# A nanobody interface with peptidyl-prolyl cis-trans isomerase C

The target is peptidyl-prolyl cis-trans isomerase C, an enzyme that interconverts the cis and trans forms of peptide bonds preceding proline.

Target sequence: MFGWNKKKKTASARHILVSDREQCEALKAVIEAGADFAEVAKQHSTCPSGKNGGDLGSFRERQMVKEFNDVVFSAELHKVHGPVKTQFGYHLIEITERSTDK

The site includes a stretch from Arg60 to Asn69 that mixes charged, polar and hydrophobic side chains. Around it lie the strand residues His15, Leu17, Leu56, Phe59 and His91, and loops carrying Cys47, Gln87 and Phe88. The binder is a 124-residue nanobody that meets this surface with all three CDR loops.

Starting nanobody: QVKLEESGGGLVQAGGSLRLSCAASERTDDIAAMAWFRQAPGAEREFVAVIAWIGGSTYYADSVKGRFTISRDNAKVTVYLQMNNLKREDTAVYFCAVALGYSPYRRASDYDYWGQGTQVTVSS

Co-folded model of the target and the binder:
């Protein structure tokens, strides 16, 4: 009971992971031109989540690598961000929900 | 705080296979990644493989790429290491590790909790 004062921040996001930065930039451009994010993820993402349109579900702050976490918990919702470089490759990230203090 | 229990080690002939398991319990809500490291006698502990808990992205040391596969069972909070085409140089104690926060996940200092280790011995 003592020390409980904050709920952890949570977010929901989807992403596309590729190994090549130039490919990542090209995929961003086609999505911004109207291609469906989920279909691009299914076709191109190297992450297992690609089979579900890149959906990562919900997660807590600091559960993802720092570069990913920082985008998810600061950037604009419902917009494609990236390329974001992590140890796994290059990500395109769309934040679909982010908690506020409850 | 997080408790880790490895299993599956043993003696195997070169070219053979083993599957390691590591179950996490207690305070598992904030797991960011689980990984395998190994330590041969007289050597430093070295990174083998990591799986990001959200999304399941994986990363491997060059020495094990194509031979080892890390995987997970989210419901059991368990990570696995399938080791195929084992070589003498794979002989080591294998350690499971958990990171509760973000980091590169490539160094031992990136991990918050460790198992006791399981011995893998590859004979010729």
């Amino acid at each position: 009971m003592f020390g409980w004062n904050k709920k952890k921040k949570t977010a929901s996001a989807r992403h596309i992971l590729v190994s090549d930065r130039e490919q990542c930039e090209a995929l961003k451009a086609v999505i911004e031109a109207g291609a469906d994010f989920a279909e691009v993820a299914k076709q191109h993402s190297t992450c297992p989540s690609g089979k579900n349109g890149g959906d990562l579900g919900s997660f807590r702050e600091r559960q993802m690598v720092k570069e990913f976490n920082d985008v998810v918990f600061s950037a604009e919702l419902h917009k494609v961000h990236g390329p974001v470089k992590t140890q796994f490759g290059y990500h395109l990230i769309e934040i679909t929900e982010r908690s506020t203090d409850k | 705080q997080v408790k880790l229990e490895e299993s599956g080690g043993g003696l195997v002939q070169a070219g053979g296979s083993l599957r390691l398991s590591c179950a996490a319990s207690e305070r598992t809500d904030d797991i960011a990644a689980m990984a395998w490291f190994r330590q041969a006698p007289g050597a430093e502990r070295e990174f083998v493989a990591v799986i990001a808990w959200i999304g399941g992205s994986t990363y491997y040391a060059d020495s094990v790429k194509g031979r080892f596969t890390i995987s997970r069972d989210n419901a059991k909070v368990t990570v696995y290491l399938q080791m195929n085409n084992l070589k003498r140089e794979d002989t080591a104690v294998y350690f499971c590790a958990v990171a509760l926060g973000y980091s590169p996940y490539r160094r031992a200092s990136d991990y918050d909790y460790w198992g006791q280790g399981t011995q893998v011995t590859v004979s010729s």

Residues are numbered sequentially along each chain, not by an antibody scheme. All structures and effects described here are computed predictions of the interface, not measurements. Each candidate is compared with the baseline, the best design up to that point, beginning with the starting nanobody.

## The Arg60 and Arg62 edge

The first candidate puts glutamate in place of Asp30 in CDR1 and tryptophan in place of Thr58 in CDR2, and it scores below the baseline. Asp30 forms a salt bridge with the target's Arg60, while Thr58 only grazes the target's Phe88. Glutamate keeps the charge but moves it farther out, and tryptophan adds considerable bulk. The candidate cannot be placed confidently on the target, and either mutation could be responsible.

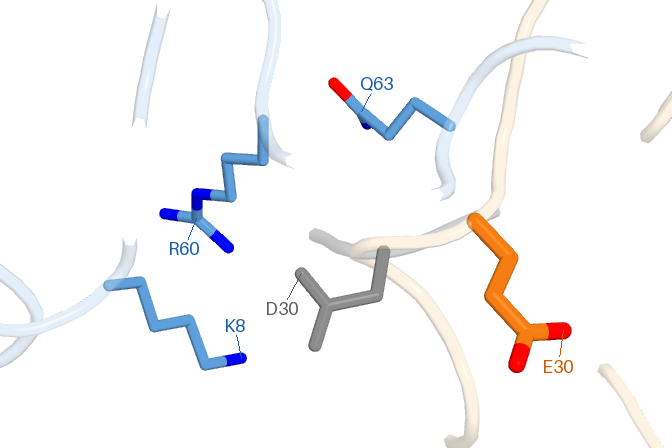
Glutamate in place of Asp30 near the target's Lys8, Arg60 and Gln63, with the old side chain gray, the new one orange and the target's residues blue. Here and below, any dashes link polar atoms that lie close in one sampled model; the text counts only contacts that most of the models share.

With valine in place of Tyr102 in CDR3, the modelled interaction gets weaker. The tyrosine hydrogen-bonds to the target's Arg62 and lies against Arg62, Val65, Lys66 and Asn69. No reliable pose emerges with valine, whose short, branched side chain probably cannot span the same surface.

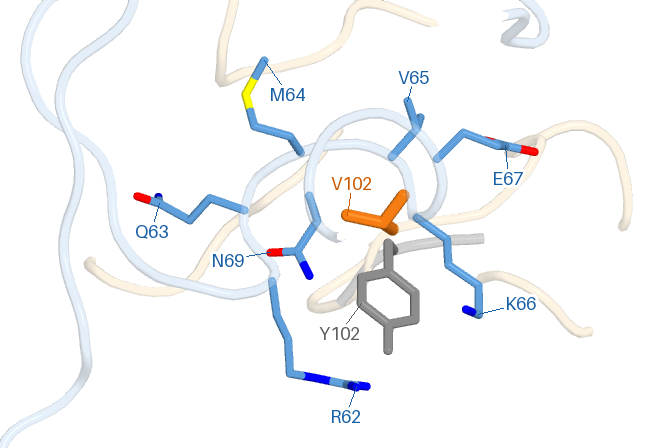
Valine in place of Tyr102, laid onto the earlier design's pose beside target residues Arg62 through Glu67 and Asn69.

Glutamate in place of Asp29 in CDR1 is predicted to be harmless, scoring about level with the baseline. Asp29 makes backbone hydrogen bonds with the target's Arg60 and Gln63, and Glu29 keeps only the one with Gln63. The position seems to accept either acid, but with no gain the baseline keeps its aspartate.

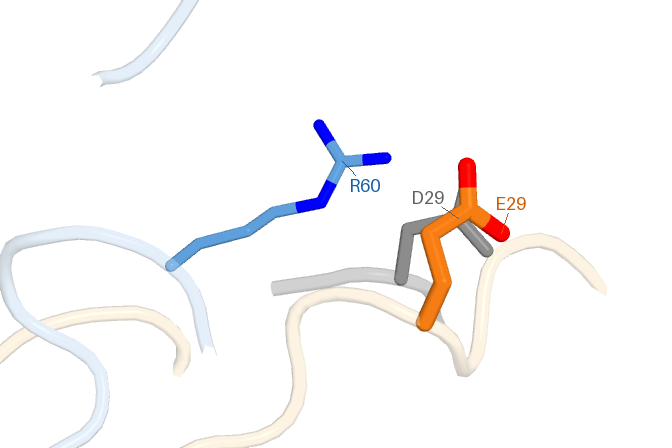
Glutamate in place of Asp29, with the target's Arg60.

## The rim around Pro48, Gln87 and Phe88

Alanine in place of Gly55 in CDR2 has a negative predicted effect. The glycine sits at the fringe of the target's Cys47, Pro48, Ser49 and Leu56, with little real contact. Adding a methyl group leaves the binding pose uncertain, and those faint contacts do not explain why.

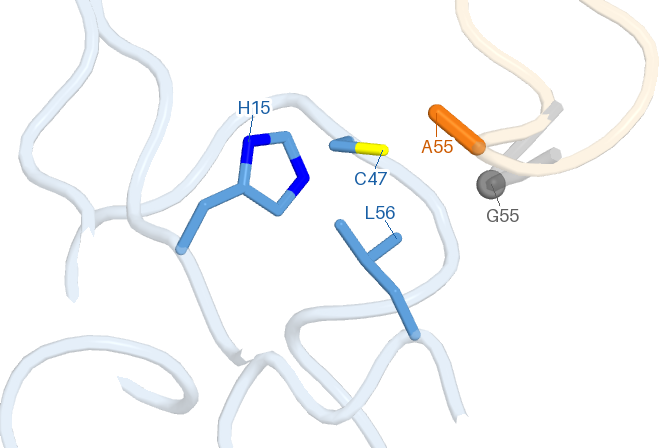
Alanine in place of Gly55, with the target's His15, Cys47 and Leu56.

Tyrosine in place of Arg106 in CDR3 is predicted to diminish binding. The arginine only brushes the target's Gln87, yet the tyrosine candidate has no dependable pose. So little direct contact is at stake that the cause may lie in the loop's shape or charge.

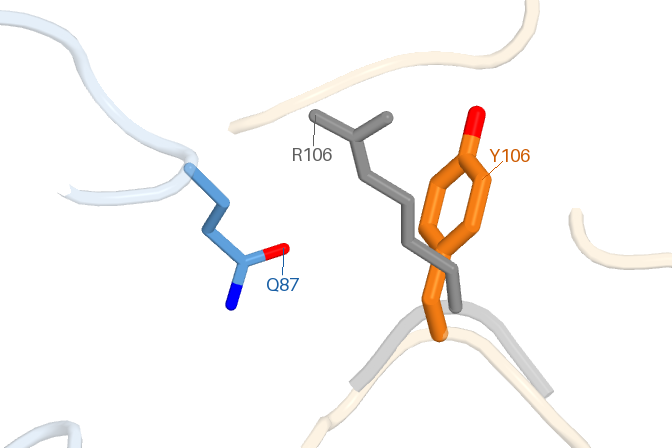
Tyrosine in place of Arg106, laid onto the earlier design's pose near the target's Gln87.

A candidate with proline in place of Tyr59 in CDR2 and arginine in place of Tyr102 scores below the baseline. Tyr59 rests on the target's Phe88 and Tyr102 covers the patch around Val65, so two aromatic contacts go at once. Proline also constrains the backbone and removes its amide hydrogen. The pose becomes uncertain, and this pair cannot show how much each mutation contributes.

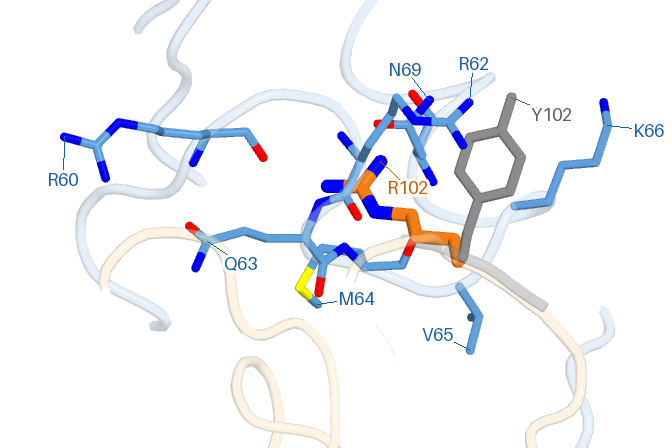
Arginine in place of Tyr102, laid onto the earlier design's pose among the target's Arg60, Arg62 through Lys66, and Asn69.

The modelled interaction gets weaker with leucine in place of Gly56 in CDR2. This glycine makes only glancing contact with the target's Pro48, and the leucine candidate finds no convincing position on the target. There may be no room for a side chain, or the loop may need a backbone conformation that glycine adopts most easily.

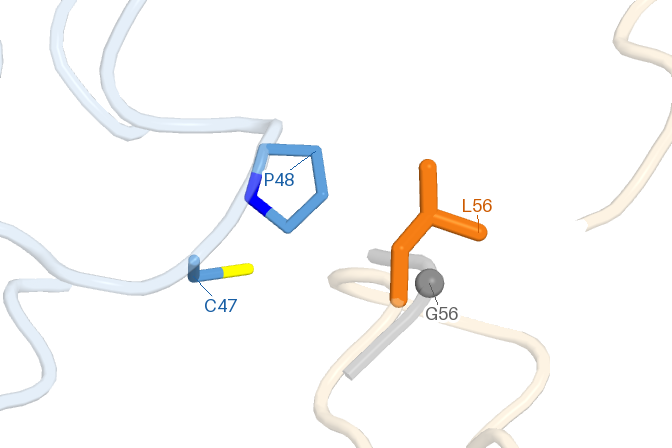
Leucine in place of Gly56, with the target's Cys47 and Pro48.

## Gln63 and the neighboring surfaces

Arginine in place of Ala32 in CDR1 is predicted to be harmful. Ala32 fits against the target's Gln63, and the candidate has no trustworthy pose. A long, positive side chain plausibly crowds this spot, and it also brings like charge toward the target's Arg60 and Arg62.

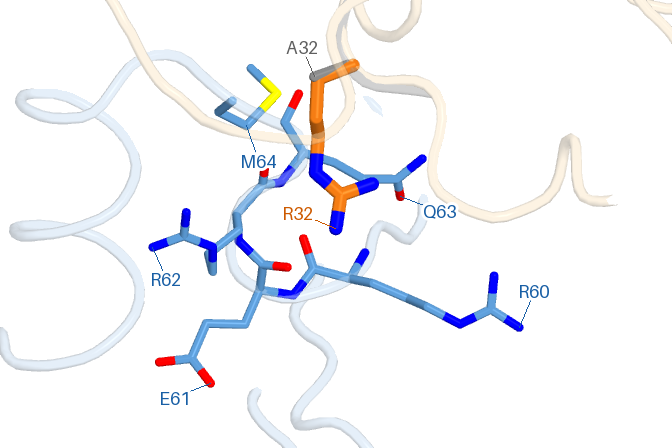
Arginine in place of Ala32, laid onto the earlier design's pose beside target residues Arg60 through Met64.

Serine in place of Asp30, together with tryptophan in place of Tyr59, has a negative predicted effect. Serine cannot form Asp30's salt bridge with the target's Arg60, and tryptophan puts a larger ring where Tyr59 meets the target's Phe88. With both changed and the pose unresolved, lost charge and added bulk cannot be told apart.

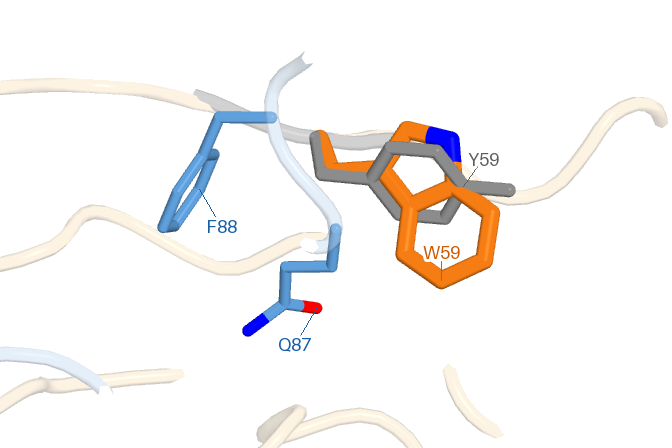
Tryptophan in place of Tyr59, laid onto the earlier design's pose near the target's Gln87 and Phe88.

Arginine in place of Tyr102, now on its own, also scores below the baseline. This mutation is therefore enough to cost the complex a reliable pose without the proline at position 59. Arginine is long and can donate hydrogen bonds, but it lacks the aromatic ring, and its charge probably sits poorly near the target's Arg62 and Lys66.

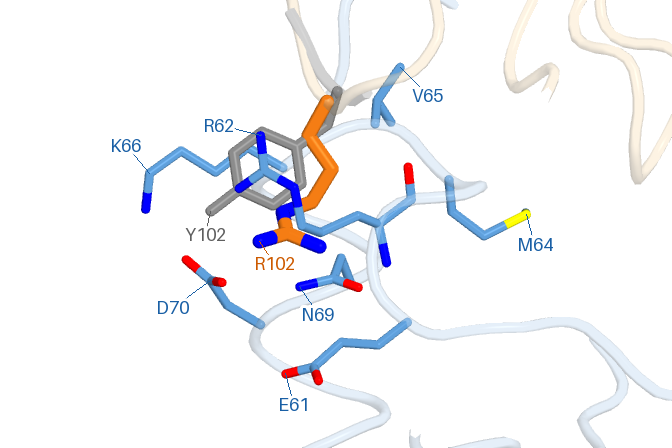
Arginine in place of Tyr102, laid onto the earlier design's pose among the target's Glu61, Arg62, Met64, Val65, Lys66, Asn69 and Asp70.

With serine in place of Ala32 and leucine in place of Gly55, the modelled interaction gets stronger. Ser32 stays against the target's Gln63, much as alanine does. Leu55 turns a marginal position into one that contacts the target's His15, Leu56, Met64, Phe68 and Phe88, a largely hydrophobic pocket well suited to leucine. The nanobody's Asp29 also gains a salt bridge with the target's Arg60.

Filling the pocket is a plausible source of the gain, and alanine at position 55 may be too short to repay the loss of glycine's flexibility. Neither mutation is tested alone, however, so the credit belongs to the pair. Both enter the baseline.

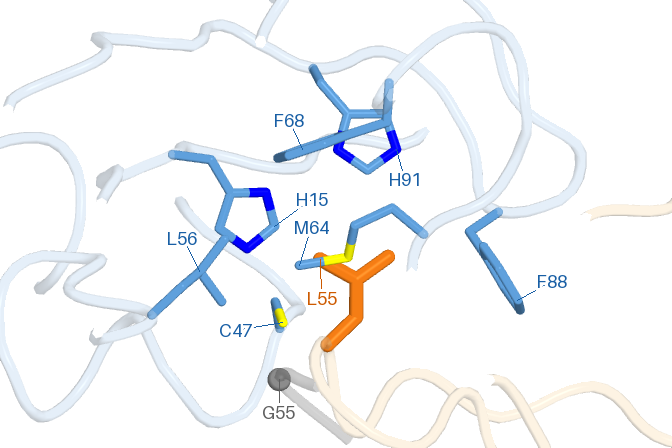
Leucine in place of Gly55, with the target's His15, Cys47, Leu56, Met64, Phe68, Phe88 and His91.

## The Met64 and Val65 face and its flanks

Proline in place of Ile54 with alanine in place of Gly56, both in CDR2, scores far below the new baseline. Ile54 nestles against the target's Phe59, Gln63 and Met64, while Gly56 still just skims Pro48. The pair removes a hydrophobic side chain and restricts the backbone on both sides of Leu55. That could distort the loop and explain the lack of a credible pose, though neither mutation is isolated.

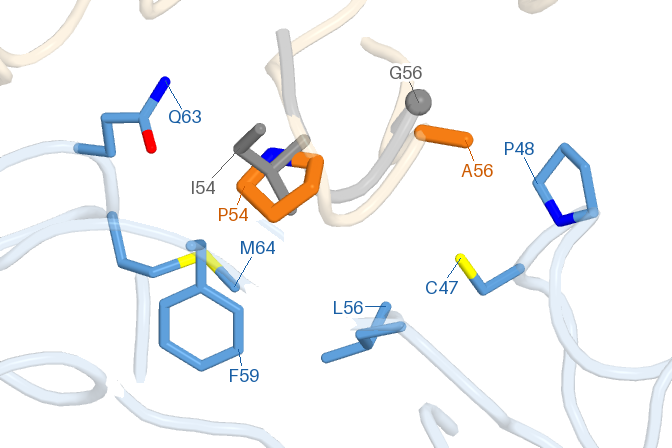
Proline in place of Ile54 and alanine in place of Gly56, with the target's Cys47, Pro48, Leu56, Phe59, Gln63 and Met64.

Phenylalanine in place of Tyr102 is predicted to diminish binding sharply. In this baseline the tyrosine lies against the target's Arg62, Val65, Lys66 and Asn69. Phenylalanine keeps the ring and lacks only the hydroxyl, yet the pose is no longer dependable. The hydroxyl may suit these partly polar surroundings, but Tyr102 shows no hydrogen bond to the target in this baseline, so the contacts do not explain the size of the drop.

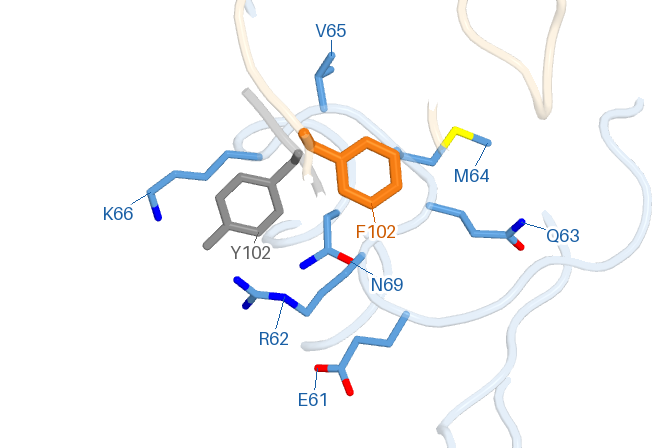
Phenylalanine in place of Tyr102, laid onto the earlier design's pose beside target residues Glu61 through Lys66 and Asn69.

For tyrosine in place of Asp30 with serine in place of Gly56, the predicted effect is strongly negative. Asp30 now lies against the target's Lys8 and forms a salt bridge with it, which tyrosine cannot do. Serine adds a side chain at the glycine beside the target's Pro48, where leucine alone already scores lower. Either mutation could account for the unresolved pose.

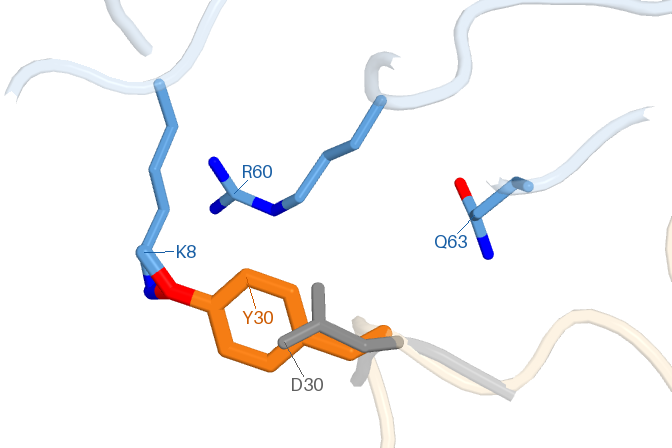
Tyrosine in place of Asp30, with the target's Lys8, Arg60 and Gln63.

## The loops facing Arg62, Leu17 and Phe88

Alanine in place of Gly101 in CDR3 is predicted to be helpful. Both residues make only slight contact with the target's Arg62, and the differences appear elsewhere. Ser32 gains a hydrogen bond to the backbone of the target's Gln63, and Tyr102 extends its contacts to the target's Met64. Meanwhile Asp30 loses its salt bridge with Lys8, and the nanobody's Pro104 loses a backbone hydrogen bond with the target's Gln87. The methyl group may steady CDR3 and let the nanobody settle a little differently. Ala101 joins the baseline.

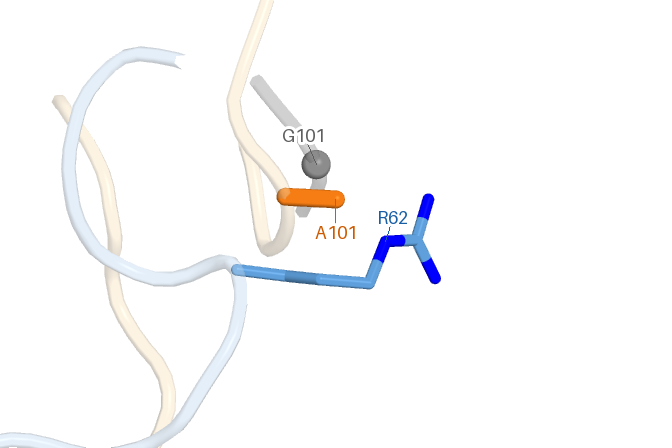
Alanine in place of Gly101, with the target's Arg62.

Leucine in place of Ser57 in CDR2 is predicted to boost binding. Serine contacts only the target's Phe88, whereas leucine keeps that contact and also reaches Leu17, Cys47 and Pro48. Covering these nonpolar residues apparently outweighs two nearby losses, the contact of Ile54 with the target's Leu56 and that of Leu55 with the target's His91. The mutation is carried forward.

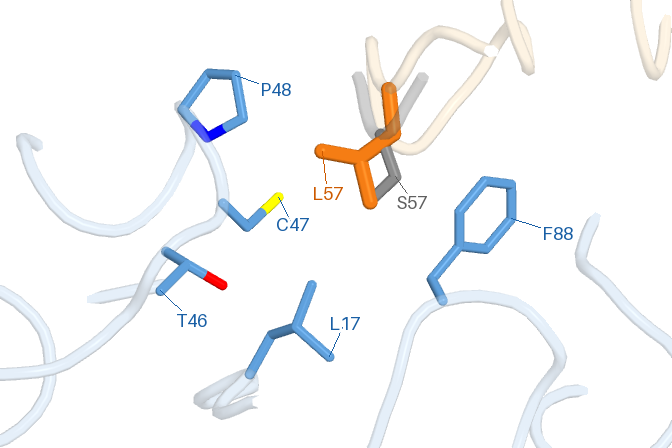
Leucine in place of Ser57, with the target's Leu17, Thr46, Cys47, Pro48 and Phe88.

A candidate with glutamate in place of Asp29 and isoleucine in place of Tyr59 scores above the baseline. Glu29 trades the salt bridge with the target's Arg60 for a packing contact and keeps the backbone hydrogen bond with Gln63. Tyr59 has no consistent target contact in this baseline, while Ile59 sits against the target's Phe88. The earlier neutral result for Glu29 hints that isoleucine matters more, but that result comes from a different baseline and does not settle the question. Both mutations are kept.

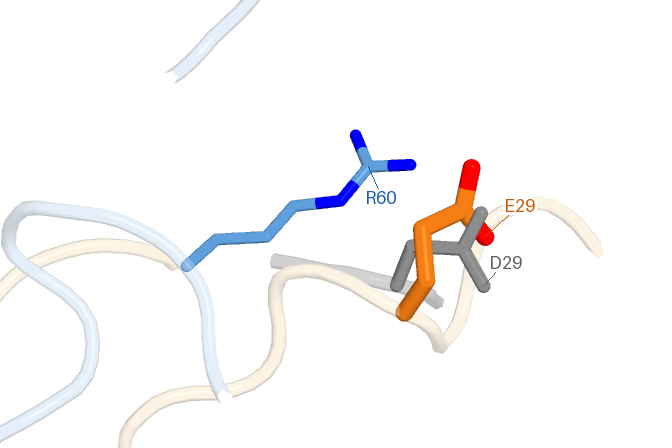
Glutamate in place of Asp29, with the target's Arg60.

## The whole interface

That last candidate is the best design overall. It carries Glu29, Ser32, Leu55, Leu57, Ile59 and Ala101, scores far above the starting nanobody and has a confidently predicted interface.

Final nanobody: QVKLEESGGGLVQAGGSLRLSCAASERTEDISAMAWFRQAPGAEREFVAVIAWILGLTIYADSVKGRFTISRDNAKVTVYLQMNNLKREDTAVYFCAVALAYSPYRRASDYDYWGQGTQVTVSS

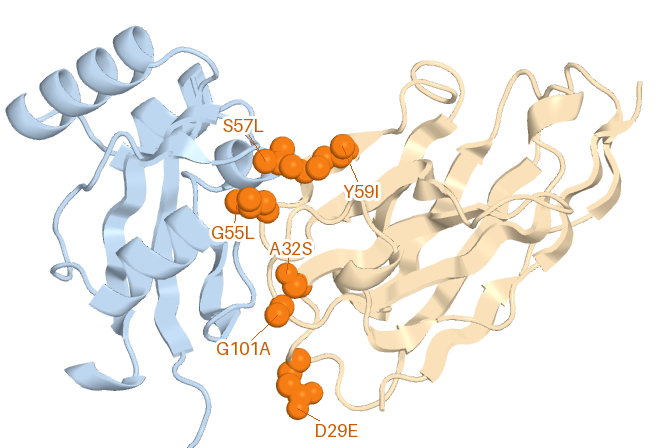
The whole final complex, with the target pale blue, the nanobody pale orange and the side chains that differ from the start as orange spheres.

## What the predictions favor at this site

The predictions favor aliphatic side chains in CDR2 over the target's hydrophobic surface. In the final model, Ile54 covers the target's Leu56, Phe59, Gln63 and Met64, and Leu55 meets Leu56, Met64, Val65, Phe88 and His91. Leu57 reaches the target's Leu17, Cys47 and Pro48, and joins Ala52 and Ile59 around Phe88. Of the mutations in this loop, only Leu57 shows a predicted gain on its own. Glycine is best kept at position 56, since every candidate that replaces it scores lower, although only leucine is tested alone.

In CDR3 the predictions favor tyrosine at position 102, where it spans the target's Arg62, Met64, Val65, Lys66 and Asn69 and shares a backbone-to-backbone hydrogen bond with Arg62. Valine, arginine and even phenylalanine are each predicted to be harmful there. Alanine is preferred to glycine at position 101, and arginine to tyrosine at position 106.

In CDR1 the favored design presents acidic residues to the target's Arg60 and hydrogen-bond partners to Gln63. Asp30 forms a salt bridge with Arg60, Glu29 and Ile31 make backbone hydrogen bonds with Gln63, and the small Ser32 bonds to its backbone. Keeping Asp30 is the cautious choice, though its replacements are only seen in pairs. The predictions argue against arginine at positions 32 and 102, facing the target's positive edge, and against alanine at position 55. With less certainty, because each comes with a second mutation, they also discourage proline at positions 54 and 59 and tryptophan at positions 58 and 59.